Mutating a nanobody against an ArsR/SmtB family transcription factor

The target is an ArsR/SmtB family transcription factor from Fibrella forsythiae, and the binder is a 121-residue nanobody. All structures and outcomes here are computed predictions, not experimental measurements.

Target sequence: MPYQPTSTFEQAAYLLKGIAHPLRMQILKLLEQTPGLSVTDLMDRLQAEQSLVSHHLTRMRRKGLVVAEREGKNAYYSLSDQRFVTIIDLILDSRQLKALLGKAARGLAT

Starting nanobody: QVQLQESGGGVVGPGGSLRLACAFSGRTDGIYVIAWFRQTPGEERDFVAAIFLSSGVTSYGDFVEGRFTITRDNAKNTVNLQMNFLKPEDTADYYCAAFEIPGFEVTAQYWGQGTQVTVSS

The two are predicted to dock like this:
């Protein structure tokens, strides 16, 4: 059965599903802070294996969440649109953010 | 590493306003959130407000009740806290802090020296 999502809302849902993964959200936030990171840079910051990071970057690029520029044998990734991080931050703007920062302030060590 | 300096504290009457500023300098890559906390003697620091540096999304402590507004001035590298309708219970030392929170886990935090706000009749 060929399913053809043609409505504006189906296309929006497809994009949001592309964001809805913990590692992808972390990748998007890192790229927002520092554009032009390689797979190795992301592996180091995420403490994640190359195959996992590459897998998600490939999917995210196909969905238009990130752009890649090749230089030599490496690809360097950047956000395609700041609004994807804004969505994430709006979700994280909650009691969880307040609790996270309060806990850190009381402990002073992390 | 980032360095933070608060200013704008002072003495004001009830119902008054003050504008605190947090100037940040040095290395800012990796800083995701700048926040204000306040502390009275013998108590823990209370969360006042936070702003995500790039997106501008904000969060506030419950006691703020719409009276305070946190903003960022990119040209001056400052994060400001506009405090309106001040009450005596707002009297405290106010601290600016910067947080690295990749993956929604605090991996580093940096603090200013604080600025005193006194609300007295």
């Amino acid at each position: 059965m060929p399913y053809q999502p043609t409505s504006t809302f189906e296309q929006a849902a497809y994009l949001l599903k592309g964001i809805a993964h913990p590692l992808r959200m972390q990748i998007l936030k890192l790229l927002e802070q520092t554009p032009g990171l390689s797979v190795t840079d992301l592996m180091d910051r995420l403490q994640a294996e190359q195959s996992l990071v590459s897998h998600h970057l490939t999917r995210m690029r196909r969905k238009g969440l990130v752009v890649a520029e090749r230089e030599g044998k490496n690809a360097y990734y950047s956000l395609s649109d700041q609004r994807f991080v804004t969505i994430i931050d709006l979700i994280l703007d909650s009691r969880q953010l307040k609790a996270l920062l309060g806990k850190a302030a009381r402990g002073l060590a992390t | 590493q980032v360095q933070l300096q608060e200013s704008g504290g002072g003495v004001v009457g009830p119902g008054g306003s003050l504008r605190l500023a947090c100037a940040f300098s040095g290395r800012t890559d990796g800083i995701y959130v700048i926040a204000w906390f306040r502390q009275t003697p013998g108590e823990e620091r209370d969360f006042v407000a936070a702003i995500f540096l790039s997106s501008g999304v904000t969060s506030y402590g419950d006691f703020v009740e719409g009276r305070f507004t946190i903003t960022r001035d990119n040209a001056k590298n400052t994060v400001n806290l506009q405090m309106n309708f001040l009450k005596p219970e707002d009297t405290a030392d106010y601290y600016c802090a910067a947080f690295e929170i990749p993956g929604f886990e605090v991996t580093a935090q940096y603090w200013g020296q604080g600025t005193q706000v006194t609300v007295s009749s």

Residues are numbered sequentially along each chain, not by an antibody scheme.

The starting nanobody lies against a largely helical surface. Its CDR1 loop meets target Lys29 and Gln33, while CDR2 reaches the acidic Glu32, Asp89 and Asp93 and the neighboring leucines. CDR3 and several framework side chains cover the target's leucine-rich stretch from Leu92 to Leu108. Framework Glu44 and Asp62 form salt bridges with target Arg106 and Lys98, respectively. Each round is compared with the parent sequence, the best design up to that point.

1. Binder Phe99, in CDR3, packs against target Leu101. If we mutate phenylalanine 99 to valine, do we lose predicted affinity? Result: Yes, it falls, and the parent sequence stays. The variant has no reliable docked structure. Valine is also hydrophobic, but probably cannot cover the leucine as the ring does.

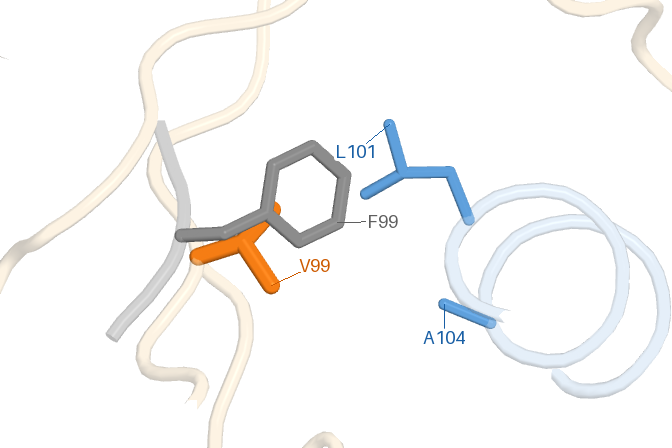
Phenylalanine 99 to valine near target Leu101 and Ala104, with the old side chain gray, the new one orange and target residues blue. These views use one predicted model apiece and draw its polar contacts as dashes; the text counts only contacts that most of the models share.

2. In CDR2, Phe52 rests on target Asp89 and Leu97, and Ser54 hydrogen-bonds to target Glu32. Would phenylalanine 52 to lysine plus serine 54 to lysine strengthen the predicted grip? Result: No, it weakens greatly, and both are dropped. No dependable pose emerges. Lysines might seem suited to these acidic neighbors, but losing the ring against Leu97 may outweigh any attraction.

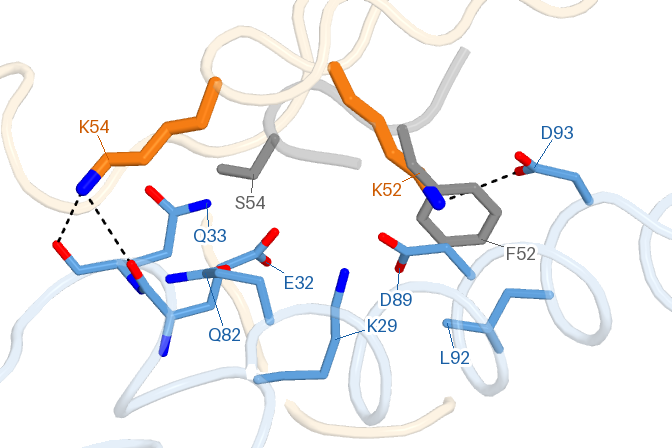
Lysines at binder positions 52 and 54, with target Glu32, Asp89 and Asp93.

3. Binder Ser55 hydrogen-bonds to target Asp89, while Ala108 in CDR3 has no steady contact. If the parent sequence acquires serine 55 to asparagine and alanine 108 to serine, which direction would predicted binding move? Result: Downward, most likely, so neither is kept. The docking is uncertain. Asparagine may fit beside the aspartate less neatly than a small hydroxyl, though either mutation could be responsible.

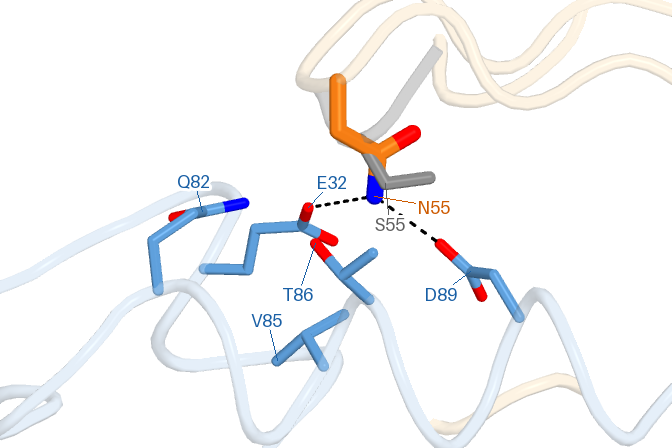
Serine 55 to asparagine, with target Thr86 and Asp89.

4. In CDR3, Thr107 has no lasting contact, while Gln109 hydrogen-bonds to the backbone of target Ala104 and packs on Ala104 and Leu108. Suppose threonine 107 to phenylalanine and glutamine 109 to valine were introduced. What would happen to predicted binding? Result: It would probably weaken sharply, and both are discarded. The binder's placement is unresolved. Valine's side chain cannot hydrogen-bond, which may explain part of the loss.

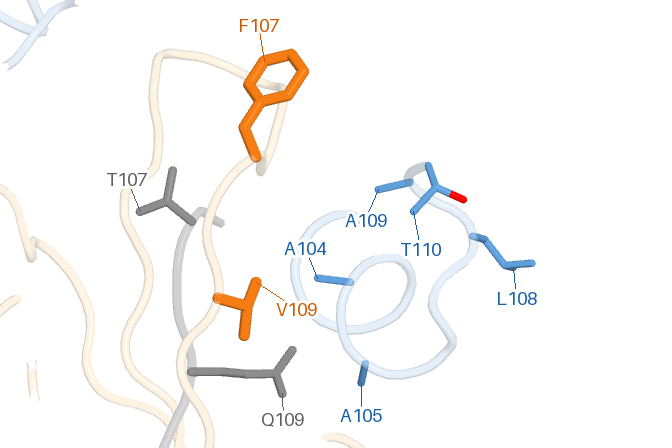
Threonine 107 to phenylalanine and glutamine 109 to valine, with target Ala104, Ala105 and Leu108.

5. Binder Phe52 lies on target Asp89 and Leu97, and Phe104 in CDR3 nestles among target Leu92, Gln96, Leu97 and Leu100. If we make phenylalanine 52 to isoleucine and phenylalanine 104 to aspartate, do we lose predicted affinity? Result: Yes, it drops, and the parent sequence stands. No trustworthy complex is predicted. Two rings disappear at once, and placing a charge among leucines is probably costly.

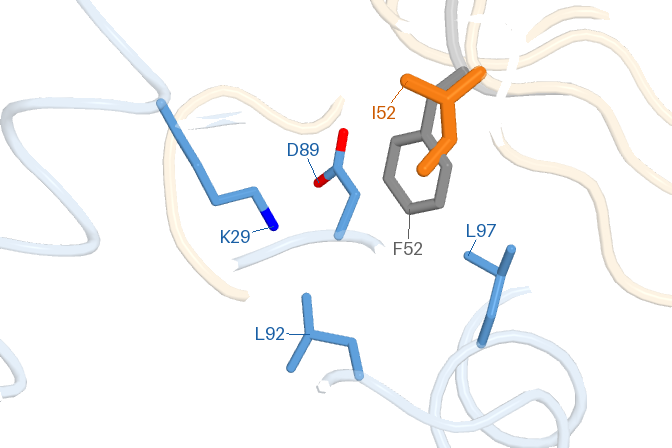
Phenylalanine 52 to isoleucine, with target Asp89, Leu92 and Leu97.

6. Binder Ala35, in CDR1, only grazes target Leu101. Would alanine 35 to phenylalanine tighten the modelled grip? Result: No, it loosens severely, so alanine stays. The variant finds no convincing pose. A ring could in principle add hydrophobic contact, but this position probably lacks the room.

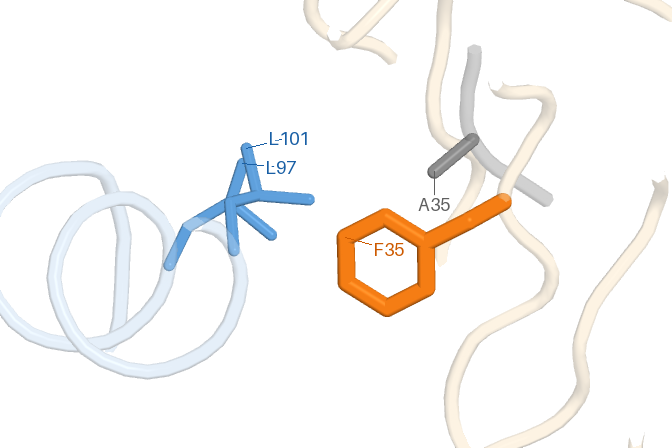
Alanine 35 to phenylalanine, with target Leu97 and Leu101.

7. Ser59 in CDR2 hydrogen-bonds to target Asp93, and Gly103 in CDR3 brushes target Gln26. With serine 59 to asparagine and glycine 103 to isoleucine, which way would predicted binding move? Result: Upward, most likely, and both enter the parent sequence. Asn59 gives up the hydrogen bond and packs on target Ser94 and Leu97. Binder Ile103 packs on Gln26, and binder Ile101 now meets target Leu100. Broader packing plausibly helps, though neither mutation can be credited alone.

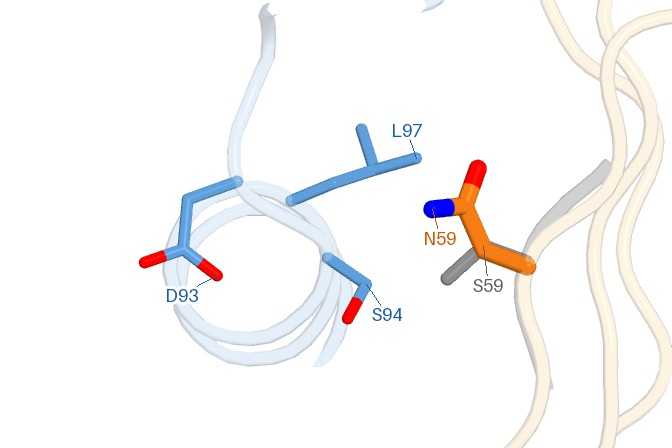
Serine 59 to asparagine, with target Asp93, Ser94 and Leu97.

8. Binder Phe52 contacts target Asp89 and Leu97, and Phe99 now covers target Leu101 and Ala104. Suppose phenylalanine 52 to tyrosine and phenylalanine 99 to leucine were introduced. How would predicted binding respond? Result: It would probably weaken a great deal, and neither is retained. The docking is unreliable. Although both mutations are conservative, the added hydroxyl may crowd one site, or leucine may underfill the other.

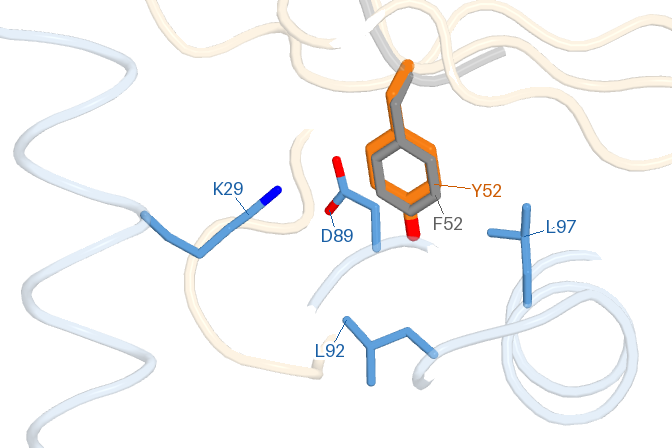
Phenylalanine 52 to tyrosine, with target Lys29, Asp89 and Leu97.

9. Tyr32 in CDR1 leans on target Lys29 and Gln33. If we mutate tyrosine 32 to asparagine, do we lose predicted affinity? Result: No, we gain it, and the mutation is carried forward. Asn32 makes only glancing contact with Gln33, so the contacts do not explain the gain. A smaller polar residue may simply sit more comfortably at this polar edge.

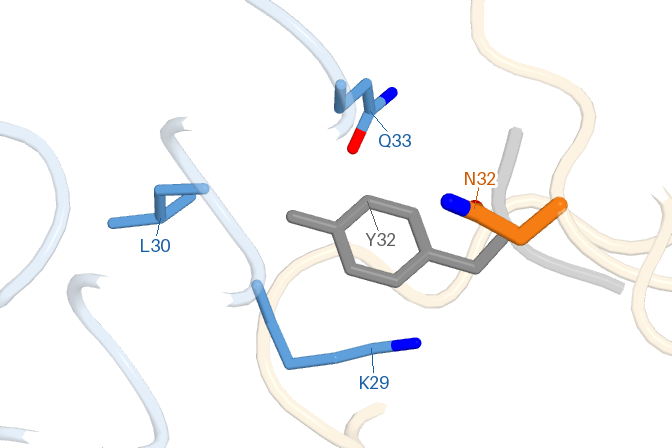
Tyrosine 32 to asparagine, with target Lys29 and Gln33.

10. Binder Ser54 now just packs against target Glu32. Would serine 54 to arginine strengthen the predicted hold on the target? Result: Yes, it strengthens, and arginine joins the parent sequence. Arg54 also packs on Glu32. Its positive charge plausibly complements the glutamate, although no salt bridge is modelled. This suggests that the trouble in round 2 lay more at position 52.

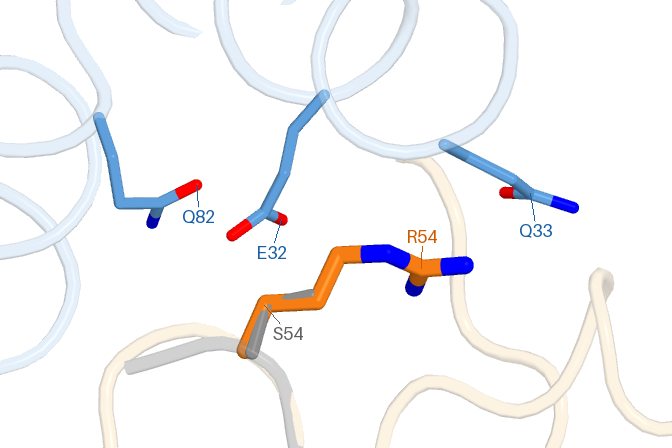
Serine 54 to arginine, with target Glu32, Gln33 and Gln82.

11. Gly30 in CDR1 skims target Gln33, and Ala50 in CDR2 lightly touches target Leu97 and Leu101. If the parent sequence acquires glycine 30 to leucine and alanine 50 to serine, where would predicted binding go? Result: Upward, most likely, and both are kept. Binder Leu30 packs on Gln33 and hydrogen-bonds to it through the backbone, while Ser50 remains marginal. Target Lys98 gains a backbone hydrogen bond with binder Tyr60 and regains its salt bridge with Asp62. Binder Pro102 meets the target's own Leu30, while binder Asn59 eases off Ser94 and Leu97. The whole interface may be settling differently, and the two mutations' shares are unknown.

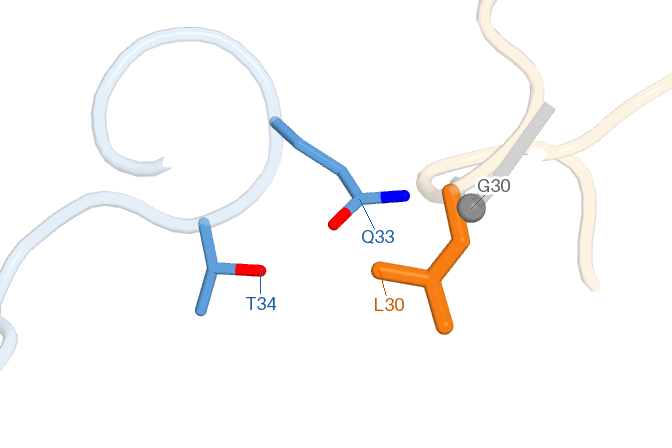
Glycine 30 to leucine, with target Gln33 and Thr34.

12. Binder Val33 sits at the fringe of target Leu101, and binder Glu100 at the fringe of target Gln33. Suppose valine 33 to phenylalanine and glutamate 100 to glutamine were introduced. What would become of predicted binding? Result: It would probably fall steeply, so the parent sequence is unchanged. No clear pose is found. Such faint contacts explain little, though crowding by the ring is possible.

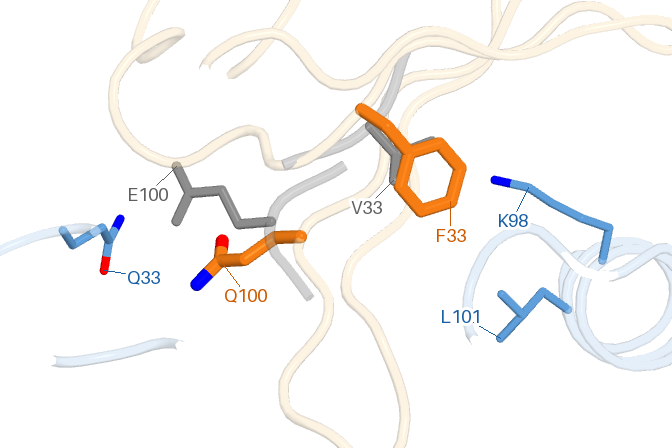
Valine 33 to phenylalanine and glutamate 100 to glutamine, with target Gln33 and Leu101.

13. Binder Arg54 lies against target Glu32, and Phe99 against target Leu101 and Ala104. If we make arginine 54 to asparagine and phenylalanine 99 to glycine, do we lose predicted affinity? Result: Yes, a great deal, and both are rejected. The binder cannot be placed with confidence. It loses a charge beside the glutamate and a whole ring over the leucine, and both probably matter.

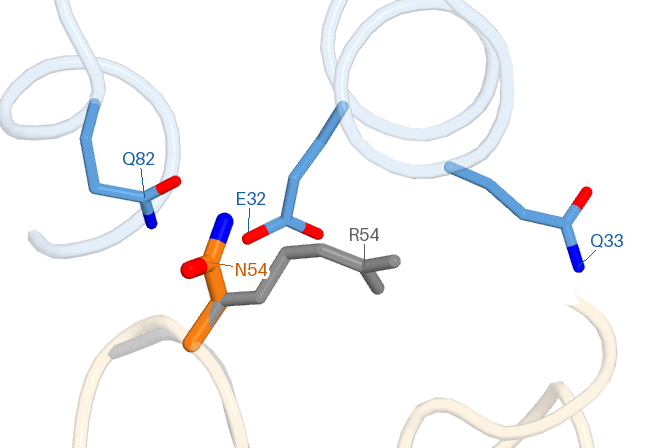
Arginine 54 to asparagine, laid onto the earlier design's pose, with target Glu32 and Gln33.

14. Binder Leu30 holds target Gln33 by packing and a backbone hydrogen bond, while Ala35 hardly reaches target Leu101. Would leucine 30 to asparagine with alanine 35 to tyrosine strengthen the predicted grip? Result: No, it weakens drastically, and neither stays. The pose is indeterminate. As in round 6, a ring at position 35 could be enough to account for this.

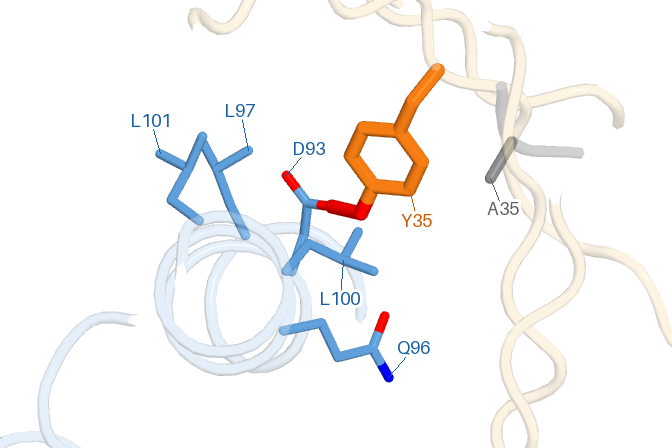
Alanine 35 to tyrosine, with target Leu97, Leu100 and Leu101.

15. Binder Leu30 engages target Gln33, and Asn59 only brushes target Ser94 and Leu97. Given leucine 30 to methionine and asparagine 59 to threonine, which direction would predicted binding move? Result: Probably nowhere; it stays about flat, and the parent sequence is retained. Met30 keeps both interactions with Gln33, Thr59 packs on target Ser94 and Lys98, and binder Gln109 picks up target Leu108. Both positions seem to tolerate similar side chains.

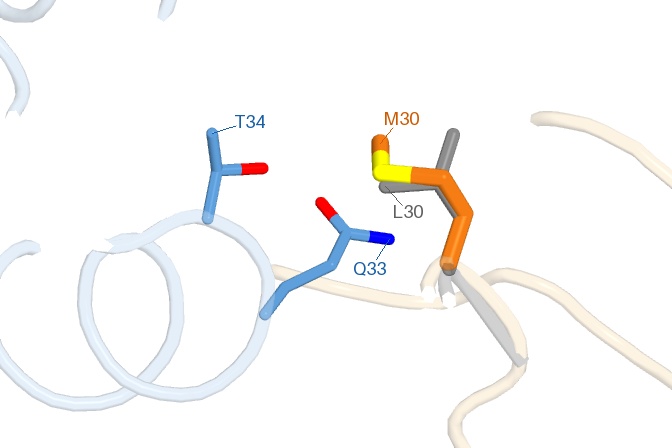
Leucine 30 to methionine, with target Gln33 and Thr34.

16. Binder Phe52 spans target Asp89 and Leu97. Suppose phenylalanine 52 to leucine were introduced alone. What would happen to predicted binding? Result: It would probably weaken greatly, so phenylalanine remains. Leu52 still meets Asp89 but loses Leu97. New packing by binder Val33 on target Leu101 and Asn59 on target Ser94 does not compensate. Hydrophobicity alone seems insufficient without the ring's reach and shape.

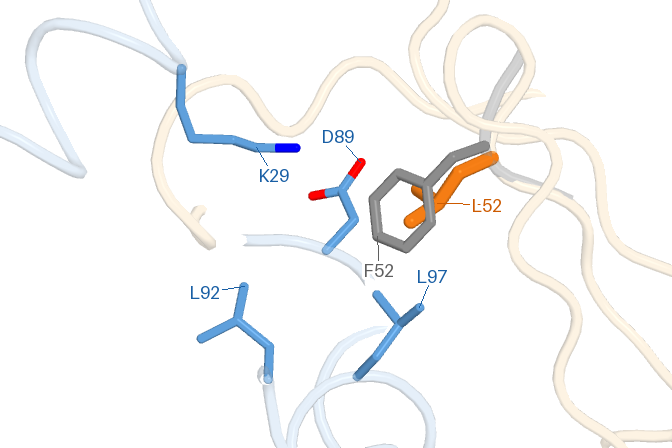
Phenylalanine 52 to leucine, with target Asp89, Leu92 and Leu97.

17. Binder Leu30 rests on target Gln33, and Phe52 on target Asp89 and Leu97. If we make leucine 30 to histidine and phenylalanine 52 to aspartate, do we lose predicted affinity? Result: Yes, heavily, and both are set aside. No credible docking results. Asp52 would lose the ring's packing and could repel Asp89, which leaves the histidine's effect unknown.

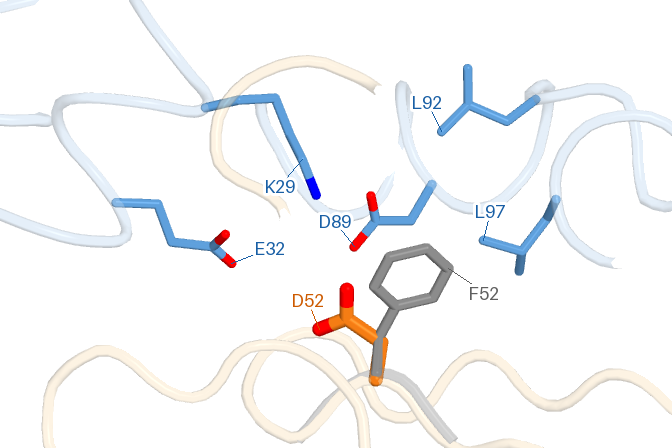
Phenylalanine 52 to aspartate, laid onto the earlier design's pose, with target Asp89 and Leu97.

18. Binder Leu30 contacts target Gln33, while Ser55 packs on target Thr86 and Asp89 and hydrogen-bonds to the latter. Would leucine 30 to valine with serine 55 to leucine firm up the predicted grip? Result: No, it becomes much weaker, and neither is adopted. The arrangement is uncertain. Leu55 would replace a hydrogen-bond donor with nonpolar bulk beside a charge, and the shorter Val30 may also contribute.

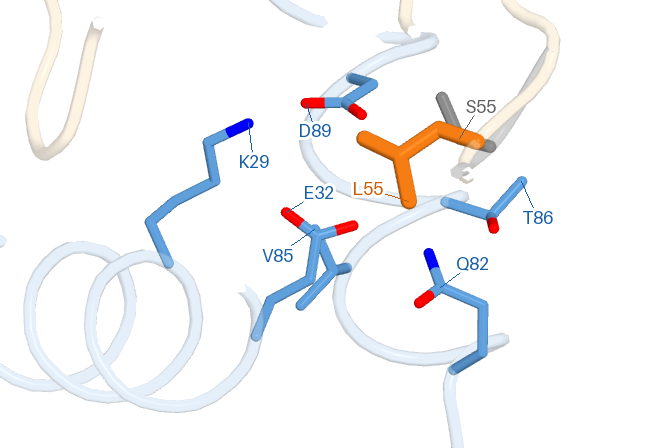
Serine 55 to leucine, laid onto the earlier design's pose, with target Thr86 and Asp89.

19. Binder Ala35 is just within reach of target Leu101, and Val57 in CDR2 packs on target Asp89 and Leu90. If the parent sequence acquires alanine 35 to histidine and valine 57 to proline, which way would predicted binding move? Result: Far downward, most likely, and both are dropped. No firm pose appears. Histidine again puts a ring at position 35, and proline may distort the CDR2 backbone.

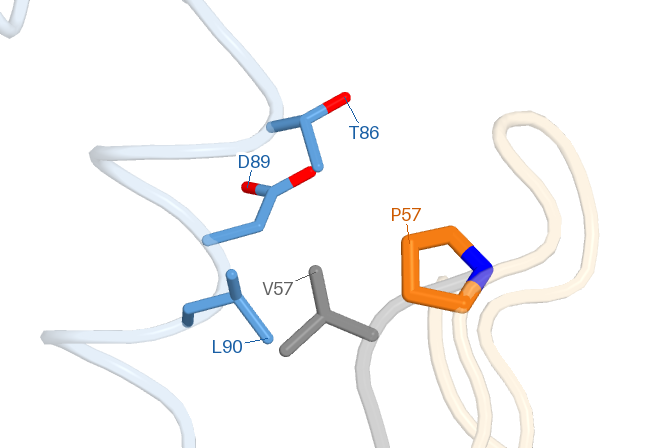
Valine 57 to proline, with target Thr86, Asp89 and Leu90.

The best design overall is the parent sequence from round 11, which carries Leu30, Asn32, Ser50, Arg54, Asn59 and Ile103. It is predicted to bind far better than the start, with a confidently modelled interface in which binder Asn32 hydrogen-bonds to target Gln33.

Final nanobody: QVQLQESGGGVVGPGGSLRLACAFSGRTDLINVIAWFRQTPGEERDFVASIFLRSGVTNYGDFVEGRFTITRDNAKNTVNLQMNFLKPEDTADYYCAAFEIPIFEVTAQYWGQGTQVTVSS

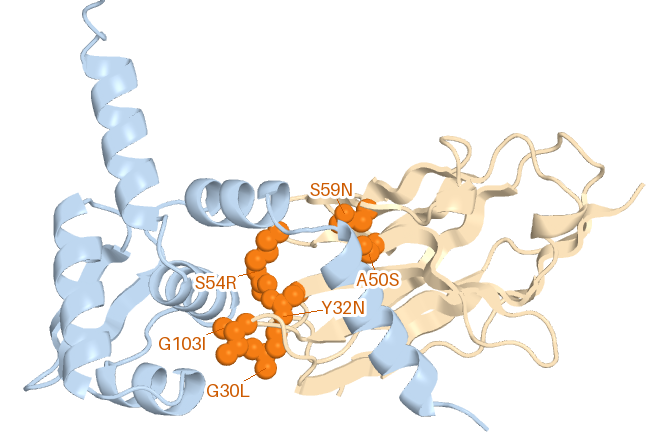
The whole final complex, with the target pale blue, the binder pale orange and side chains that differ from the start as orange spheres.

What does this target want from a binder? The predictions favor aromatic cover for its leucines: binder Phe52 on Leu97, Phe99 on Leu101, and Phe104 among Leu92, Leu97 and Leu100. Single mutations support the first two, while the third is tested only in a pair. The unmutated framework adds Phe37 and Trp111 around target Ala105, and Asp62 pairs with target Lys98.

Around the polar rim, the predictions favor arginine at binder position 54 beside target Glu32, and asparagine over tyrosine at 32 beside target Gln33. With evidence only from paired mutations, they also favor leucine or methionine at binder position 30, isoleucine at 103, and keeping the hydrogen bonds of Ser55 and Gln109. They argue against rings at binder position 35, against giving up phenylalanine at 52 or 99, even for another hydrophobic residue, and more tentatively against bulk at 33 or proline at 57.